Tuning a helical minibinder against ribosomal protein L6

The chemical problem at this site is that a small hydrophobic patch, a valine and a tyrosine on the target's strands, lies among lysines, arginines and a couple of acidic residues. A binder has to cover the patch while accommodating the charges around it. The target is 50S ribosomal protein L6 from a Micrarchaeota archaeon, and the binder is a 63-residue minibinder. All structures and binding effects here are computed, so however plausible they look, none has been measured.

Target sequence: MRDIRVVVDSSVRVEDNKVIIGDYELKFKGEGLRIWIENGELMVEAKNRAMINTVKRKVLNLLKGIKEPYRMELVARYLHFPIKLVYKDNVLEIQNFLGEKKPRYAKIPKGVKVEIKGQNIILSSPDKELLGQAYTNIKRAVFIREKDRRVFQDGIYKVIL

Starting binder: PSDEEVRHKLELLRNMVENGDPNALEIAEEMVPELEKTLKKMNNPELRREFEAIVAEFRRKRQ

Backbone model:
Amino acid sequence: MRDIRVVVDSSVRVEDNKVIIGDYELKFKGEGLRIWIENGELMVEAKNRAMINTVKRKVLNLLKGIKEPYRMELVARYLHFPIKLVYKDNVLEIQNFLGEKKPRYAKIPKGVKVEIKGQNIILSSPDKELLGQAYTNIKRAVFIREKDRRVFQDGIYKVIL
Amino acid sequence: PSDEEVRHKLELLRNMVENGDPNALEIAEEMVPELEKTLKKMNNPELRREFEAIVAEFRRKRQ
């Protein structure tokens, strides 16, 4: 039996071999693997130290990433038709794009927090890959097909600092 | 998940299916199996009937 001394609070739960922290979860697989919380500390039992260290590292990284997440800021730009942004149920709805009556939609991966501030979108996640996927989905949603991009420059762009 | 949470997701799914935009239909394709699993665990025939009607419309648009 090996012991991880990771101090946890009430937001951290364990179900079987899953560690759940707020809206995020880590799933672990391993023969002889047991995970539980005892006296405010996360405990791990496994056949080898490598698995124990993997669980420890991933849990600590997630705890850190939740407090200091990766962040990306986007801005909706338009010439004539003000873009309206609505976020609901992991879907970003982009209304009035190029004056279109039907909205455009981008799926936002579970694990990416979305904050809408007028024409700005703030994306954050403890997982950099999920953040990149969210950006890619948004870019695809506002892709302008079979039109001259030199004339039609409306879209959603990264804010470059 | 609550019945109200599922009802909101069904409304979103319906809007995207009715929209018919390729990205909206792609998102709908991903949502359908997830909602089906959720509705199988729930005991709410009204929500299941709503879901099935949306899926029928979705499949017609995919032809």

At the start, the binder's first helix lays His8, Lys9 and Leu12 against target Lys88, Asp89 and Val91, respectively. Binder Met16, Asn19, Ala24 and Ile27 surround target Tyr105, while Glu26 and Glu30 on the second helix pair with target Arg140 and Lys107. Each mutant is built on the best design so far and compared with it, and every edit is to the binder.

The first mutant, Lys9Gln with Glu34Met, gives a large loss in predicted affinity. Lys9 rested on target Asp89, while Glu34 had no steady partner. The mutant has no reliable docked pose, so its contacts cannot tell us which edit is responsible.

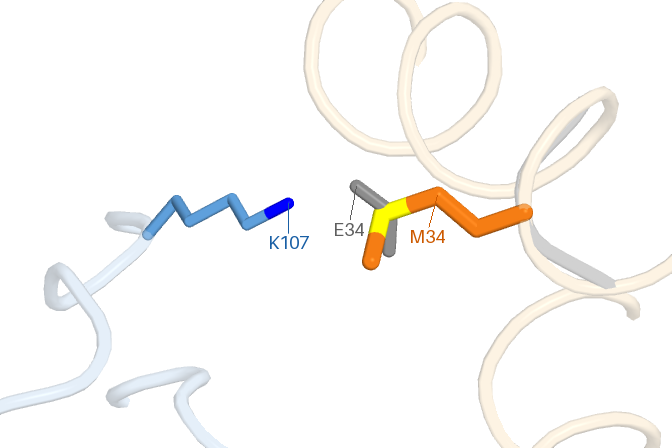
Glu34Met near target Lys107, overlaid on the earlier pose, with the old side chain gray, the new one orange and target residues blue. In every panel, a dashed line is a polar contact in that particular model; the description keeps to bonds found in a majority of the models.

The affinity of the Leu12Tyr, Asn23Lys mutant is estimated to be far below that of the starting design. Leu12 sat on target Val91, and Asn23 grazed target Tyr105, Arg140 and Ala141. No dependable pose emerges. A bulky ring could crowd the valine, or the new lysine could repel the arginine.

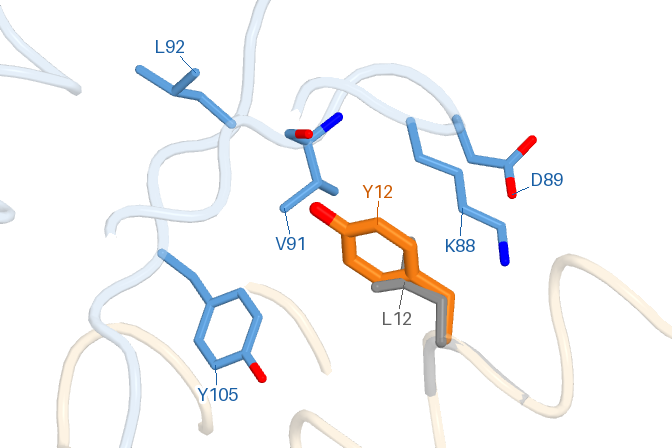
Leu12Tyr overlaid on the earlier pose, near target Asp89, Val91 and Tyr105.

For this binder, Asn15Leu alone is predicted to hinder binding severely. Asn15, on the first helix, only brushed target Tyr105, and with leucine the complex cannot be placed with confidence. I would infer that this spot suits a polar side chain, despite the aromatic neighbor.

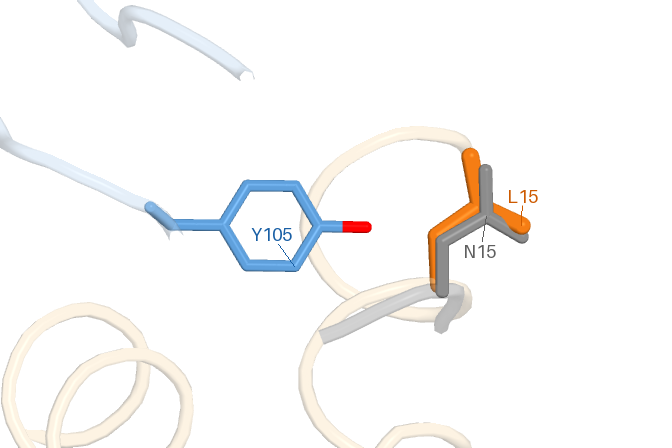
Asn15Leu beside target Tyr105.

Asn15Lys at the same position likely makes a better binder than the starting design. The lysine forms a salt bridge with target Glu93, and binder Ile27 gains contact with target Val91. A long, positive side chain reaches an acid that asparagine left unused and leucine could not pair with, which plausibly explains the gain. This becomes the best design so far.

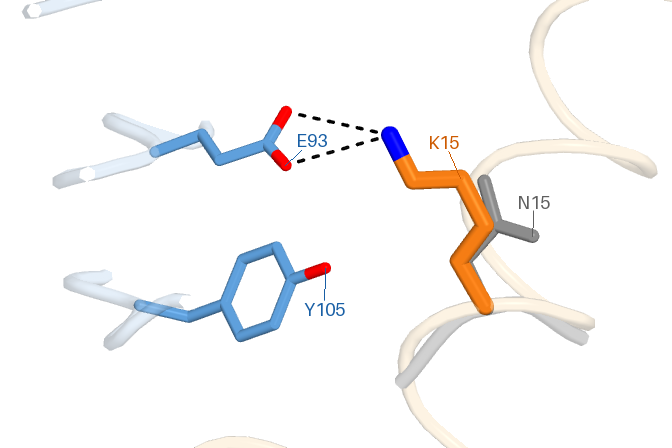
Asn15Lys with target Glu93 and Tyr105.

Combining Lys9Arg, Asn23Gln and Lys41Glu leads to a predicted loss of affinity. Arg9 adds a salt bridge to target Asp89, and binder Asp21 gains one to target Lys102. However, position 23 trades the hydrogen bond it had been making to target Arg140 for contact with Ala141, and Ile27 leaves target Val91. Position 41 stays off the interface. Extra salt bridges do not guarantee a better design.

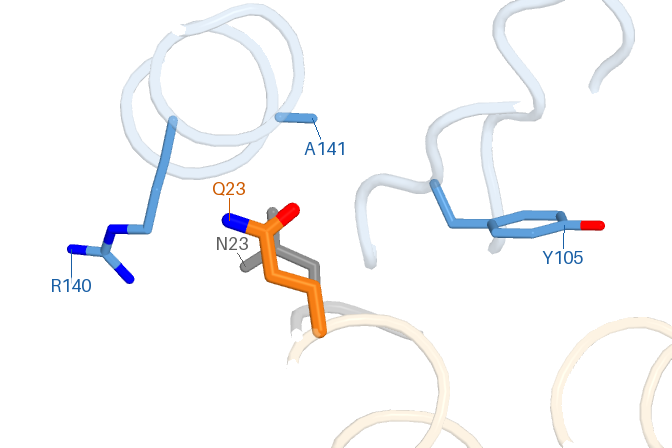
Asn23Gln with target Tyr105, Arg140 and Ala141.

The Lys9His, Asn19Ser, Glu26Gln mutant is estimated to bind much more weakly than the best design so far. His9 gains a hydrogen bond to target Asp89. Asn19, though, had hydrogen-bonded to target Lys102 and the backbone of Pro103 while touching Tyr105, and the shorter serine merely rests on Lys102. Neutral Gln26 loses the salt bridge to target Arg140. Either loss could outweigh the new bond.

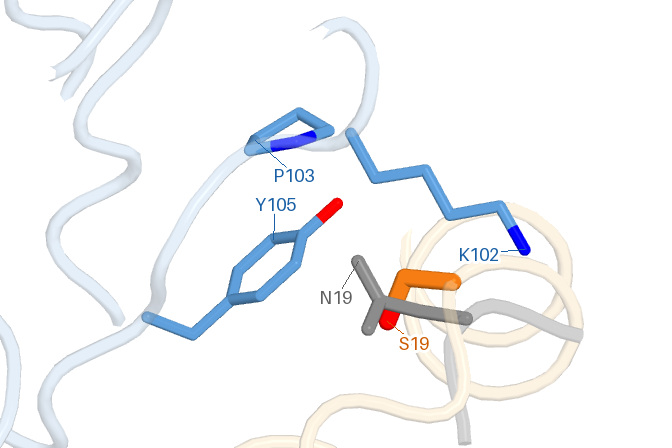
Asn19Ser with target Lys102, Pro103 and Tyr105.

Together, His8Asn and Met16Trp are expected to hurt binding badly. His8 lay against target Lys88 and Met16 against Tyr105, and the mutant finds no convincing pose. A rigid indole may not fit where flexible methionine did, although this pair cannot establish that.

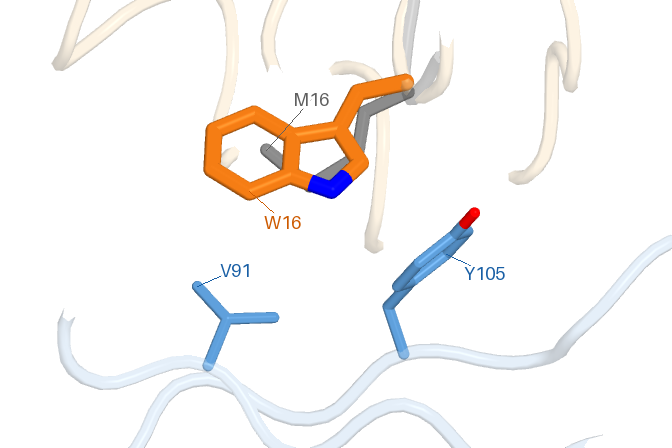
Met16Trp near target Val91 and Tyr105.

His8Glu, Leu12Trp and Met16Val make what is likely a far poorer binder. The original residues covered target Lys88, Val91 and Tyr105, and the new binding geometry is uncertain. Enlarging one hydrophobic side chain while shrinking its neighbor a turn away may spoil the fit of the first helix.

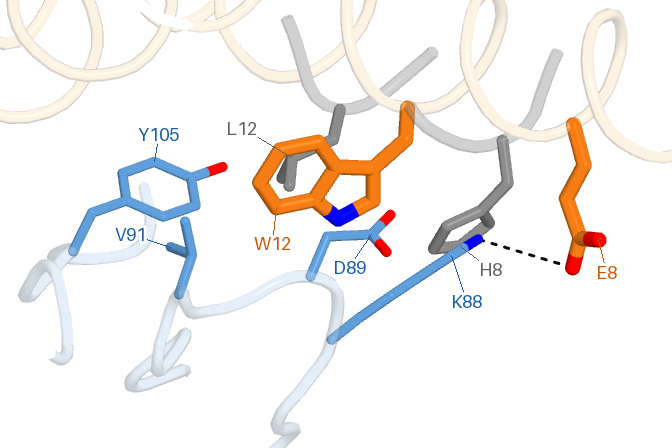
Leu12Trp and His8Glu near target Lys88, Asp89, Val91 and Tyr105.

His8Ser on its own leaves predicted affinity about level. Serine hydrogen-bonds to target Lys88 where histidine had packed against it, apparently an even trade, so the ring seems dispensable. The edit is not carried forward, and the Asn15Lys design remains the reference.

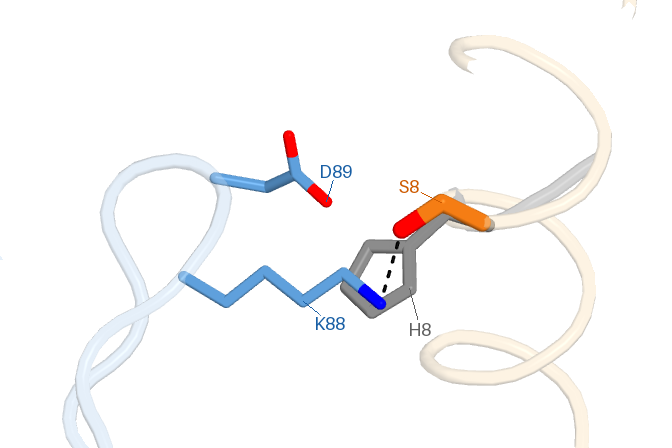
His8Ser with target Lys88 and Asp89.

With Lys15Val, Asn23Trp and Ala24Pro, estimated affinity falls far below that of the best design so far. There is no trustworthy pose, and each edit is suspect. Valine cannot keep the salt bridge to target Glu93, tryptophan replaces a small hydrogen-bonding partner of Arg140, and proline may distort the second helix where Ala24 met Tyr105.

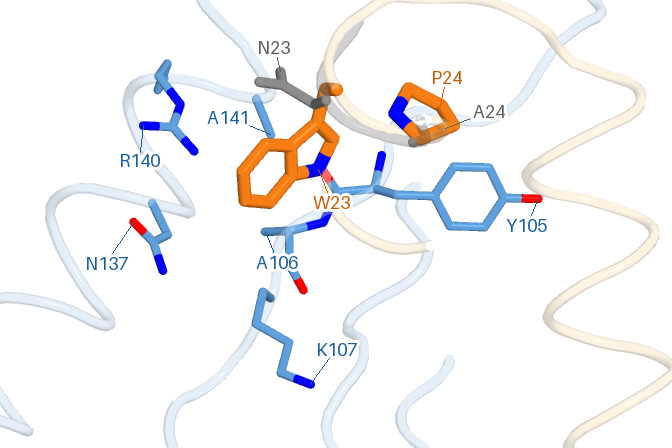
Asn23Trp and Ala24Pro overlaid on the earlier pose, near target Tyr105, Arg140 and Ala141.

Leu12Met with Glu30Arg is predicted to hinder binding greatly. Leu12 covered target Val91 and Glu30 paired with Lys107, but the mutant does not dock convincingly. Placing arginine opposite lysine is an obvious liability, though the milder methionine swap may also contribute.

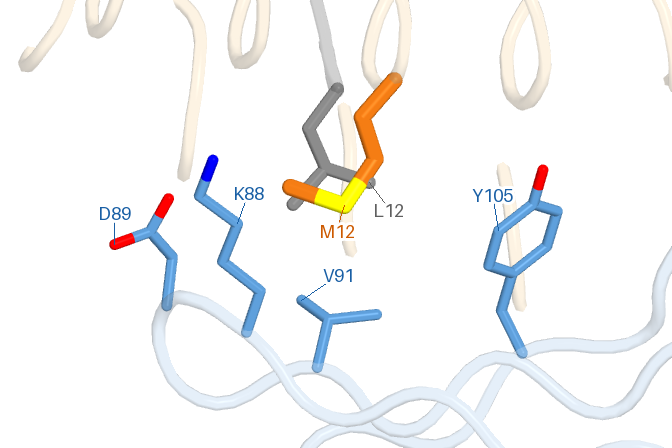
Leu12Met near target Asp89, Val91 and Tyr105.

Lys9Gln, Ile27Val and Lys41Gly together likely improve on the best design so far. Gln9 still rests on target Asp89, the smaller Val27 keeps Val91, Tyr105 and Lys107 but releases Ala106, and Gly41 has no steady contact. Elsewhere, binder Asp21 pairs with target Lys102, Asn23 hydrogen-bonds to the backbone of target Tyr105, and Glu34 takes over the Lys107 salt bridge from Glu30. Asn19 loses touch with Tyr105.

This looks like a resettling of the second helix, though no single edit can be credited, and all three are carried forward. Lys9Gln was also in the first mutant, which in hindsight casts suspicion on Glu34Met.

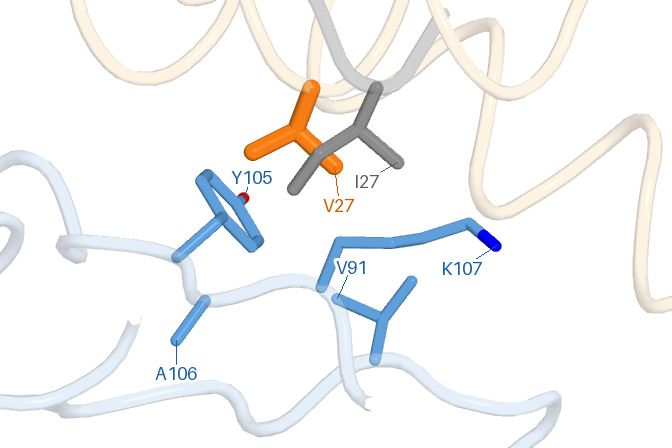
Ile27Val with target Val91, Tyr105, Ala106 and Lys107.

On this new background, Leu12Met, Asn23His and Glu34Ile bring a steep predicted loss. Leu12 touched target Val91, Asn23 lay along Arg104 and Tyr105, and Glu34 paired with Lys107. With no reliable pose, blame cannot be assigned, but isoleucine certainly cannot form that salt bridge.

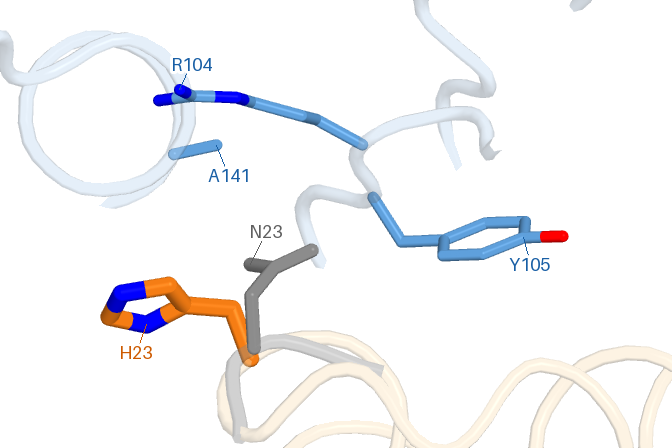
Asn23His overlaid on the earlier pose, near target Arg104, Tyr105 and Ala141.

The Met16Leu mutant's affinity is estimated to be lower than that of the best design so far. Leucine still contacts target Tyr105, but binder Val27 loses its contact with target Lys107. Since both side chains are hydrophobic and similar in size, shape probably matters here.

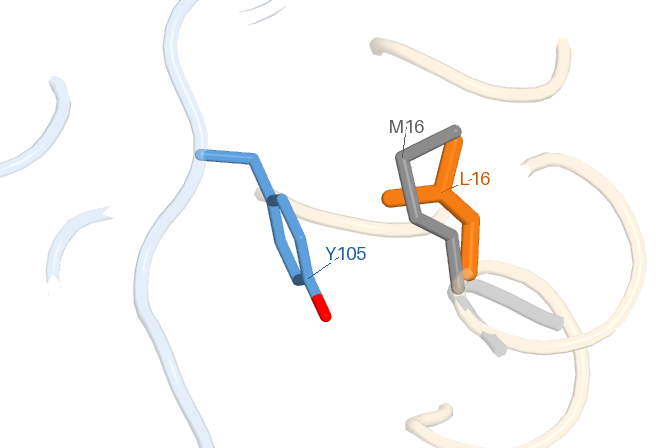
Met16Leu against target Tyr105.

Met16Glu with Glu34Asp is expected to weaken binding sharply, and the pose becomes uncertain. Glutamate puts a charge where methionine covered target Tyr105, which would be costly to bury. Aspartate keeps the charge at position 34 but may be too short to reach target Lys107.

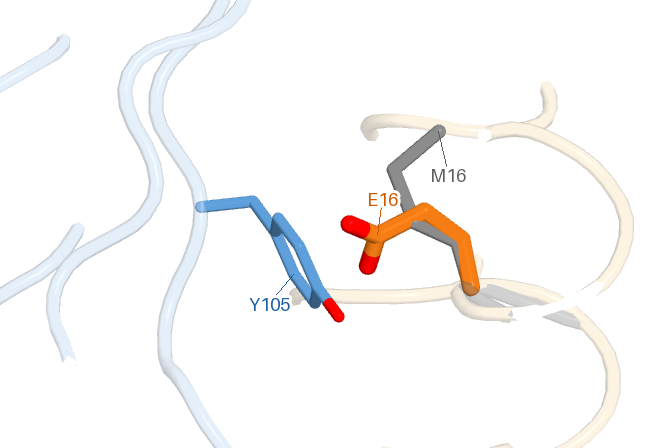
Met16Glu overlaid on the earlier pose, beside target Tyr105.

Gln9Glu plus Asn23Asp is likely a much poorer binder, again without a credible pose. Glu9 would face target Asp89, an acid against an acid. Asp23 lacks asparagine's side-chain hydrogen-bond donor, which may be needed at the backbone of target Tyr105. Adding negative charge near a largely basic surface is not automatically helpful.

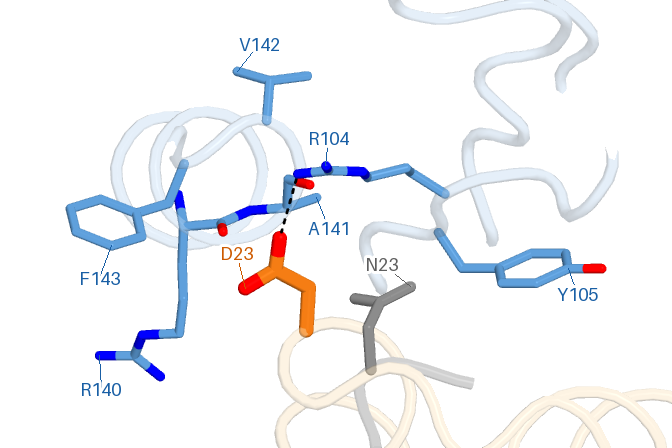
Asn23Asp near target Arg104, Tyr105, Arg140 and Ala141.

Glu30Tyr with Glu34Gln produces a large predicted drop. Both glutamates attended target Lys107, Glu30 by packing and Glu34 through a salt bridge. No firm pose is found, but removing both acids and adding a bulky ring plausibly leaves that lysine poorly matched.

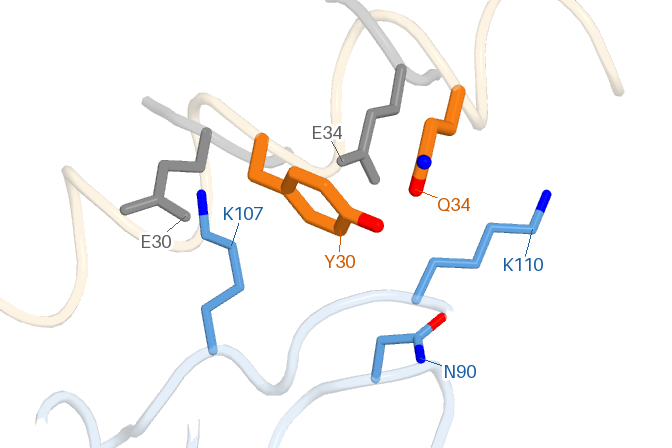
Glu30Tyr and Glu34Gln near target Asn90, Lys107 and Lys110.

The Met16Ile, Glu30Gln mutant is estimated to bind more tightly than the best design so far. Ile16 touches target Val91 as well as Tyr105, which neither methionine nor leucine did. Gln30 keeps the packing against target Lys107, with Glu34 still supplying the charge. Binder Asn19 regains target Tyr105, and binder Met31 reaches Val91. Fuller coverage of the hydrophobic patch is a reasonable explanation, but the edits are not tested separately. Both are kept.

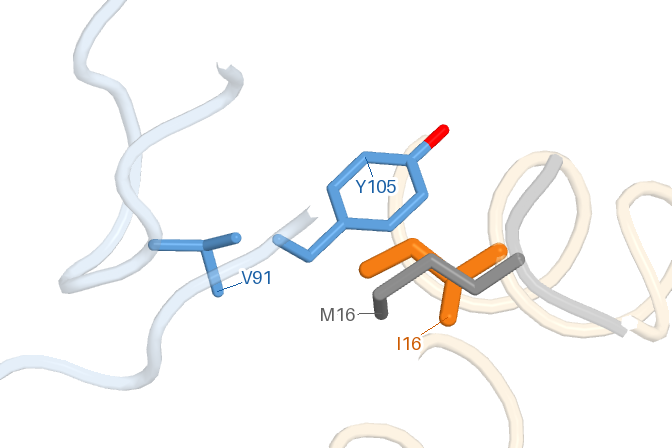
Met16Ile with target Val91 and Tyr105.

That mutant is the best overall, with a confidently modelled interface and far better predicted binding than the start. It carries Lys9Gln, Asn15Lys, Met16Ile, Ile27Val, Glu30Gln and Lys41Gly.

Final binder: PSDEEVRHQLELLRKIVENGDPNALEVAEQMVPELEKTLKGMNNPELRREFEAIVAEFRRKRQ

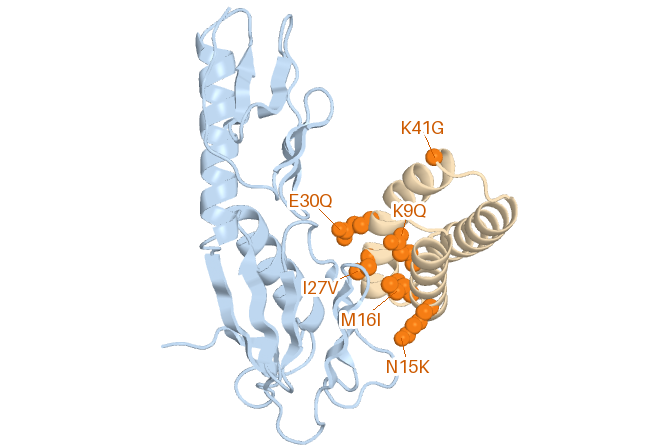
The final complex, with the target pale blue, the binder pale orange and side chains that differ from the start as orange spheres.

The predictions favor covering target Val91 and Tyr105 with small to medium hydrophobic side chains, here binder Leu12, Ile16, Ala24, Val27 and Met31. Around that core, they favor lysine at position 15 for target Glu93, the one gain traced to a single edit. The favored design also has acids at 21, 26 and 34 for target Lys102, Arg140 and Lys107, and asparagines at 19 and 23 to hydrogen-bond with the target backbone. Neutral glutamine serves at 9 and 30, and position 8 accepts histidine or serine.

The clearest thing to avoid is leucine at 15 or 16, since each lowers predicted affinity alone. With less certainty, because the edits came in groups, the predictions also disfavor large aromatics at 12 or 16, charge at 16, replacing Asn19, Asn23 or Glu34, and placing like charges opposite target Asp89 or Lys107.